# Fitting an Antibody Fv to RNA Polymerase Subunit Sigma-70

The surface covered by this antibody is a largely helical face of RNA polymerase subunit sigma-70, where basic side chains lie beside nonpolar ones. The target sequence may represent only one domain of the protein. All structures and binding effects are computed, not measured.

Target: MAGKALTRTEVRESLLAGLRARGAECDHDADLVNDYMSLWDAKKKLVTDIRKRGVNYEDVSSVGVPMRKANPSVKELVMVNRQMLSIRRELGLGALGDSEGCDDAL

Starting Fv: VH: QVQLVQSGAEVKKPGASVKVSCKASGYTLTDFWMHWVRQAPGQGLEWMGEIYFDDGSTNYNEKFKSRVTMTRDTSTSTVYMELSSLRSEDTAVYYCARTDVWLALDLWGQGTTVTVSS VL: DIQMTQSPSSLSASVGDRVTITCRASQGIYSFLAWYQQKPGKAPKLLIYSDGILYTGVPSRFSGSGSGTDFTFTISSLQPEDIATYYCQQGLYKVWTFGQGTKLEIK

Residues are numbered sequentially along each chain, without an antibody numbering scheme. Each variant is built on and compared with the parent, the best design up to that point.

1. Heavy-chain V101Y with light-chain Y55H outperforms the starting design in silico. In CDR-H3, the valine touches target W40, K43 and K44, while the tyrosine lies against K43, K44 and V47. Its broad ring plausibly suits the hydrocarbon stems of the lysines. Light-chain residue 55 only grazes the target's N-terminus in either form. The pose also shifts, bringing heavy-chain W102 against target N81 and breaking the salt bridge from heavy-chain D100 to target K44, so neither substitution can take sole credit. Both are carried forward in the new parent.

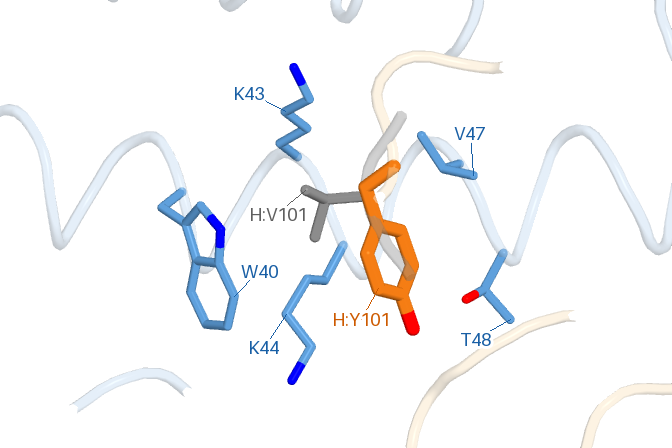
Heavy-chain V101Y near target W40, K43, K44 and V47, with the old side chain gray, the new one orange and target residues blue. Each close-up shows one of several predicted models, with close polar atoms joined by dashes; the text counts only contacts that most of the models share.

2. Heavy-chain Y101D with light-chain F32Y underperforms the parent in silico. The aspartate forms a salt bridge with target K44 but gives up V47. In CDR-L1, the tyrosine keeps the phenylalanine's contacts with target L77 and V78 and adds a hydrogen bond to the V78 backbone. Polar groups must shed water to enter an interface, and these new bonds may not repay that cost.

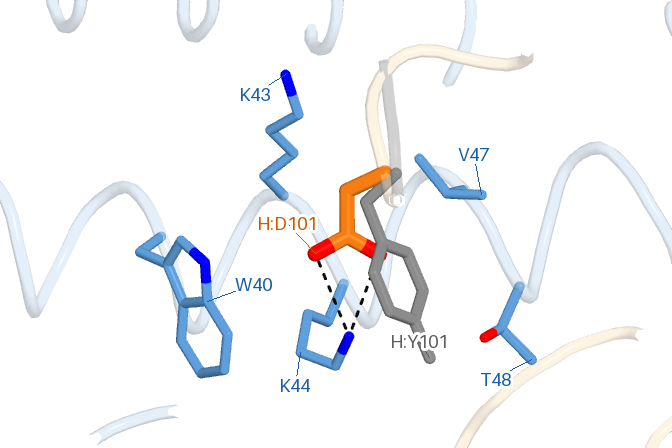
Heavy-chain Y101D beside target K43, K44 and V47.

3. Combining heavy-chain D55Y and light-chain L92P gives a variant that underperforms in silico. The CDR-H2 aspartate pairs with target K52, whereas the tyrosine finds no lasting contact. In CDR-L3, leucine spans target V55 and V74, but proline reaches only V55. Either the lost charge pair or the reduced nonpolar cover could be responsible.

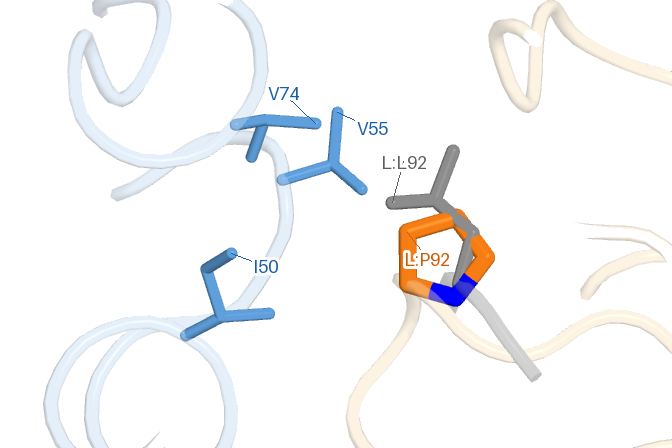
Light-chain L92P with target I50, V55 and V74.

4. With heavy-chain Y27I and light-chain I53T, computed performance is about unchanged, and the parent stays. Heavy-chain residue 27 loses a faint contact with target A5, and the smaller threonine in CDR-L2 only brushes target L85, against which the isoleucine rests. These contacts appear to contribute little.

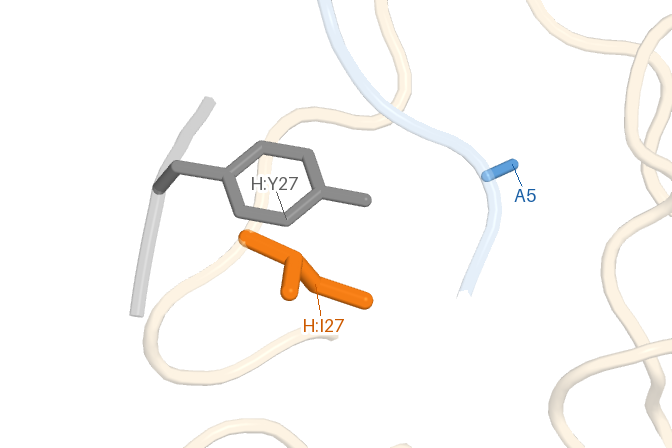
Heavy-chain Y27I near target A5.

5. Heavy-chain S57Y and Y101M together roughly match the parent in silico and are not retained. The serine scarcely reaches target K52, while the tyrosine leans on it and hydrogen-bonds to its backbone. Methionine covers target K43 and K44 and trades V47 for W40. Position 101 may therefore not need a ring, although a gain at 57 could mask a loss there.

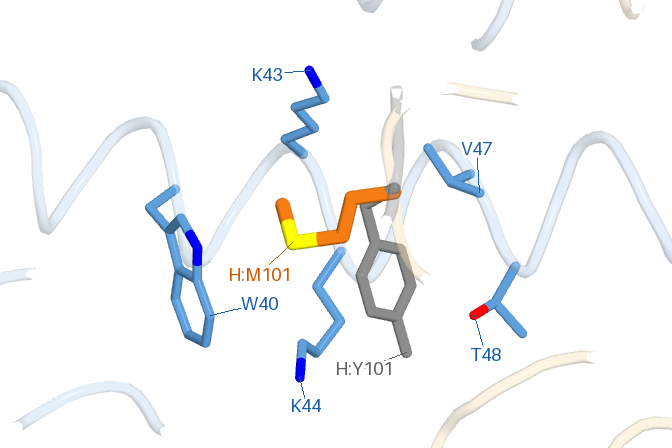
Heavy-chain Y101M among target W40, K43, K44 and V47.

6. The heavy-chain pair D106Q and L107A makes no appreciable difference in silico. In the parent, these CDR-H3 residues merely skim the target's N-terminus around G3 and K4, and neither replacement holds a contact. There seems to be little here to lose, and the parent stands.

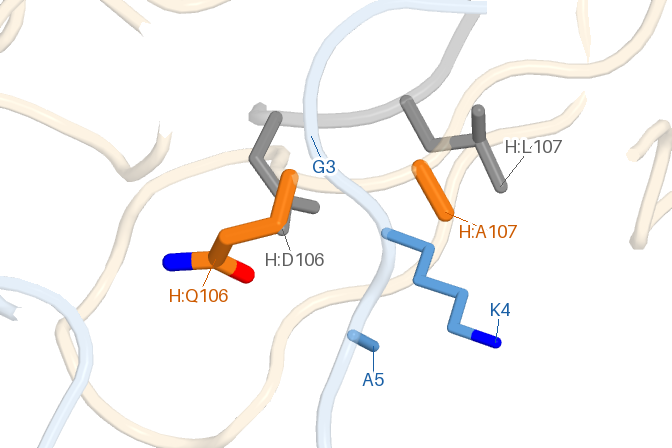
Heavy-chain D106Q and L107A near target G3, K4 and A5.

7. Heavy-chain Y52L with light-chain L92E underperforms by a wide margin in silico. Heavy-chain residue 52 touches target T48 and K52 only lightly, before and after. The glutamate keeps target V74 but loses V55, and it brings a charge to a nonpolar patch. This mismatch is a plausible cause, though removing the heavy-chain ring may also matter.

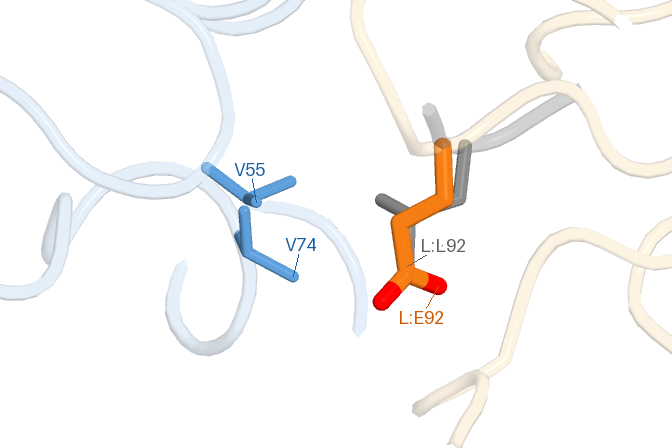
Light-chain L92E beside target V55 and V74.

8. The variant carrying heavy-chain D106Y and light-chain W96F underperforms in silico. The tyrosine gains contact with target K4 and A5, but heavy-chain F32 and R98 lose A5, and heavy-chain Y101 loses target V47. The phenylalanine still meets target R51, with a smaller ring than tryptophan offers. The added bulk at 106 may displace its neighbors, or the arginine may be less well covered.

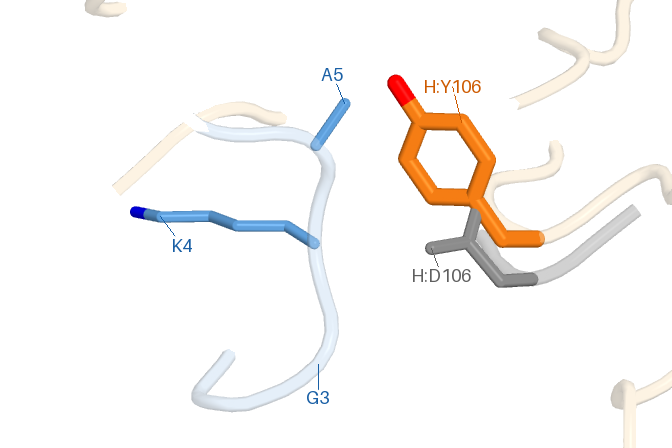
Heavy-chain D106Y with target G3, K4 and A5.

9. Heavy-chain T99S and Y101I leave the design about level in silico, so the parent is kept. Neither threonine nor serine at 99 engages the target. Isoleucine exchanges target V47 for W40, keeps K43 and K44, and hydrogen-bonds to K43 through its backbone. As with methionine, a sizable nonpolar side chain appears able to replace the tyrosine.

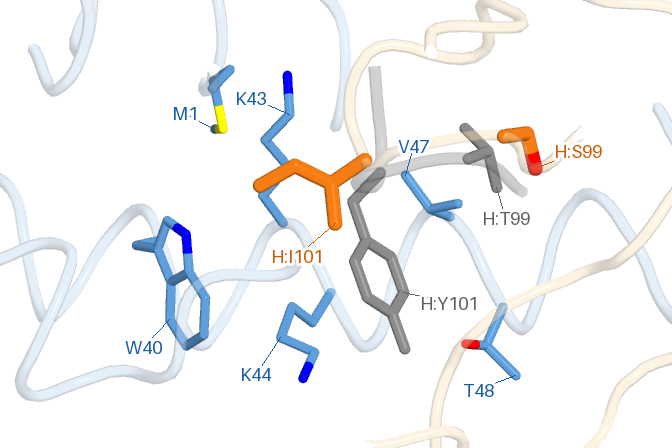
Heavy-chain Y101I and T99S, with target W40, K43, K44 and V47.

10. Pairing heavy-chain R98G with light-chain F32Y underperforms in silico. Glycine loses the arginine's contact with target A5 and may loosen the base of CDR-H3. The tyrosine stays against target L77 and V78 and hydrogen-bonds to the backbone at V74 and V78. Elsewhere, heavy-chain D31 loses its salt bridge to target K44. Both variants containing light-chain F32Y fall short, but neither tests it alone.

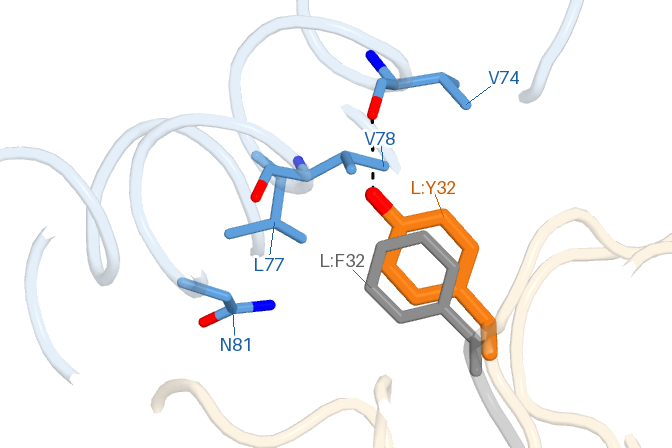
Light-chain F32Y against target V74, L77 and V78.

11. Heavy-chain Y101G plus light-chain Y30T underperforms the parent in silico. Glycine has no side chain to cover target K43, K44 and V47. In CDR-L1, the tyrosine lies across target V74 and V78, whereas threonine just reaches V78. The pose shifts, and the salt bridge between heavy-chain D31 and target K44 is lost. Thinner packing from both chains is the likely explanation.

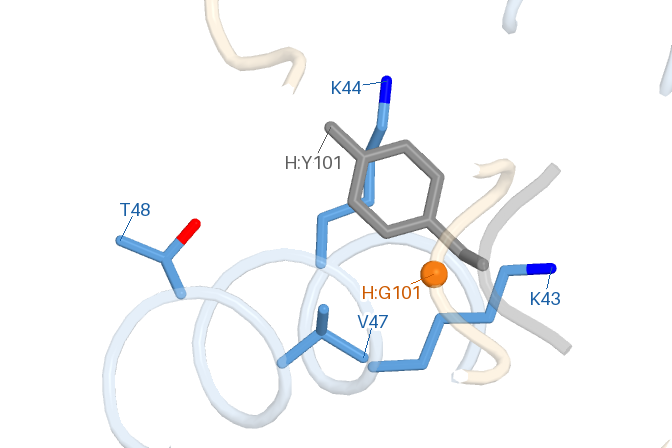
Heavy-chain Y101G near target K43, K44 and V47.

12. In silico, heavy-chain N59D with light-chain F32W underperforms severely. The asparagine hydrogen-bonds to the backbone of target R51, but aspartate, which lacks the amide donor, makes no stable contact. Tryptophan keeps target L77 and loses V78, suggesting that the larger ring fits poorly. Heavy-chain W33 and L103 also lose target K52 and V47, respectively.

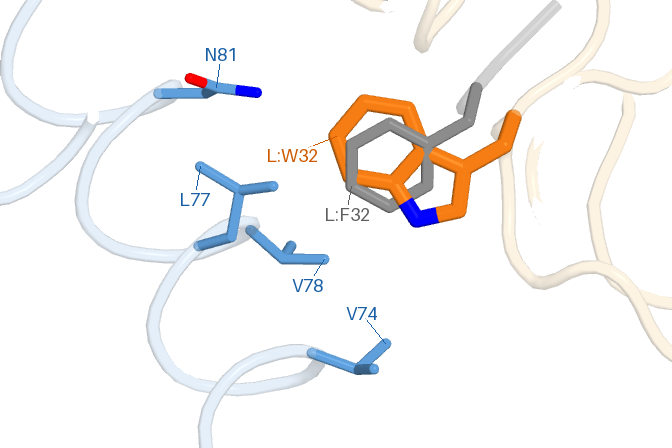
Light-chain F32W with target V74, L77, V78 and N81.

13. Heavy-chain L103Y together with light-chain Y30T greatly underperforms in silico. The CDR-H3 leucine sits against target V47, while the tyrosine makes no sustained contact, and nearby heavy-chain Y101 loses target K43 and V47. The threonine again gives up target V74 and most of its hold on V78. The larger drop than in variant 11 suggests that a ring at 103 disturbs the loop, although the substitution is not isolated.

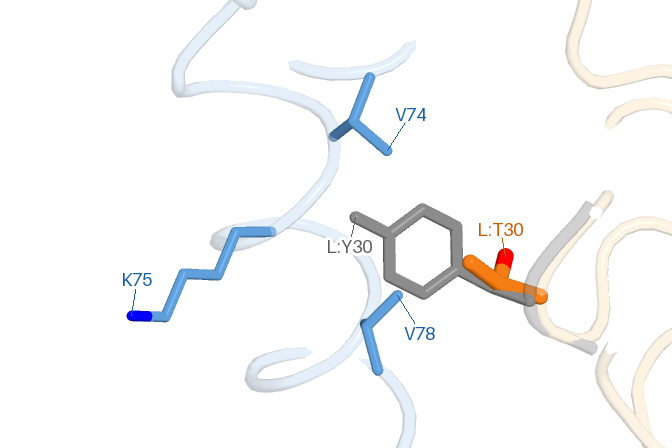
Light-chain Y30T beside target V74, K75 and V78.

14. Heavy-chain E50Q and D106S jointly underperform in silico. Glutamine reduces the CDR-H2 salt bridge with target R51 to a hydrogen bond, and serine loses slight contacts with target G3 and K4. Because variant 6 tolerates removal of the same aspartate, the missing charge at 50 is the likelier cause.

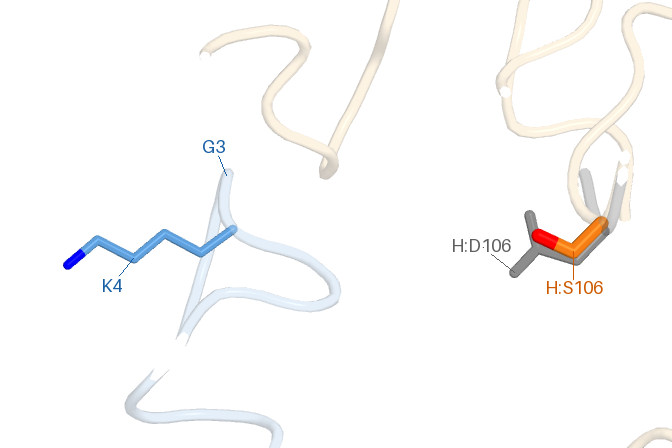
Heavy-chain D106S near target G3 and K4.

15. Heavy-chain S57D and T99M jointly outperform the parent in silico. Where serine only brushes target K52, aspartate forms a salt bridge with it. Methionine reaches target R51, which the shorter threonine does not. Heavy-chain Y52 also settles against target K52, and heavy-chain R98 moves from target A5 to L6. Charge pairing and closer packing around these basic residues could both contribute, and the two substitutions pass into the new parent.

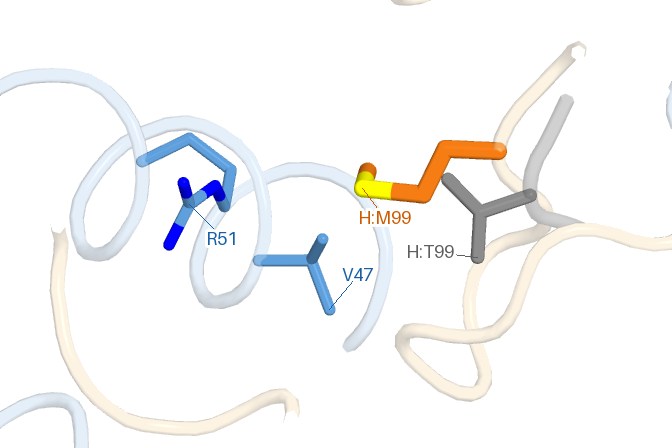
Heavy-chain T99M with target V47 and R51.

16. Light-chain Y30E and I53L perform about as well as this parent in silico and are not adopted. Glutamate loses target V74 but keeps V78, and leucine takes over the isoleucine's contact with target L85. Light-chain position 30 thus seems not to require an aromatic ring, provided that its side chain still reaches the helix.

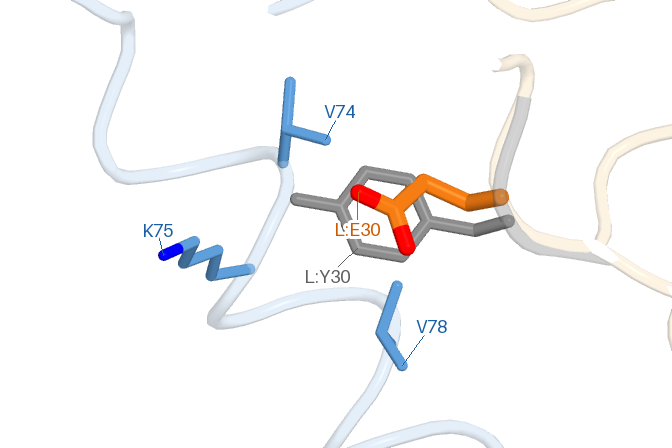
Light-chain Y30E near target V74, K75 and V78.

The best design is variant 15, which carries heavy-chain S57D, T99M and V101Y and light-chain Y55H. It far outperforms the starting Fv in silico, and its interface is predicted with confidence.

Final Fv: VH: QVQLVQSGAEVKKPGASVKVSCKASGYTLTDFWMHWVRQAPGQGLEWMGEIYFDDGDTNYNEKFKSRVTMTRDTSTSTVYMELSSLRSEDTAVYYCARMDYWLALDLWGQGTTVTVSS VL: DIQMTQSPSSLSASVGDRVTITCRASQGIYSFLAWYQQKPGKAPKLLIYSDGILHTGVPSRFSGSGSGTDFTFTISSLQPEDIATYYCQQGLYKVWTFGQGTKLEIK

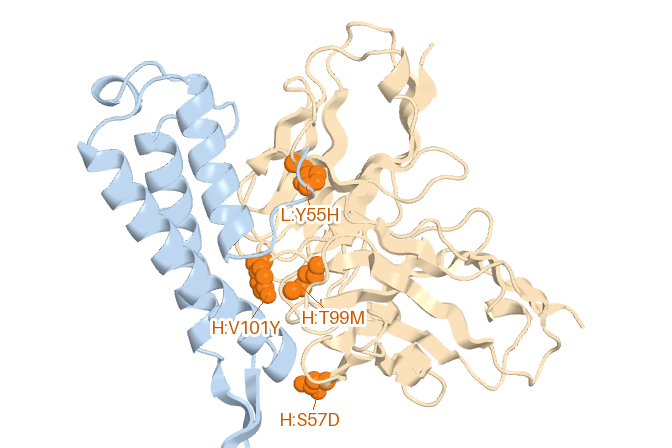
The final complex, with the target pale blue, the Fv pale orange and side chains that differ from the start shown as orange spheres.

The predictions favor a binder that surrounds target R51 and K52 with both acidic and nonpolar groups, although paired substitutions make each position's role an inference. Heavy-chain E50 pairs with the arginine, and heavy-chain D55 and D57 with the lysine. Heavy-chain W33 and M99 and light-chain W96 supply packing, while heavy-chain N59 and the backbone of light-chain Y93 and K94 hydrogen-bond to the target's main chain.

Over target K43, K44 and V47, the predictions favor a large nonpolar side chain at heavy-chain 101 (tyrosine, methionine or isoleucine), with leucine at heavy-chain 103. The target's V55, V74, L77 and V78 patch appears best served by light-chain L92 and F32. Light-chain 30 and 53 and heavy-chain 27 and 107 allow some variation.

The changes to avoid, on these predictions, are removing the acids that face target R51 and K52, losing the hydrogen-bond donor at heavy-chain 59, placing aspartate or glycine at heavy-chain 101, putting glutamate or proline at light-chain 92, and enlarging light-chain 32 or heavy-chain 103.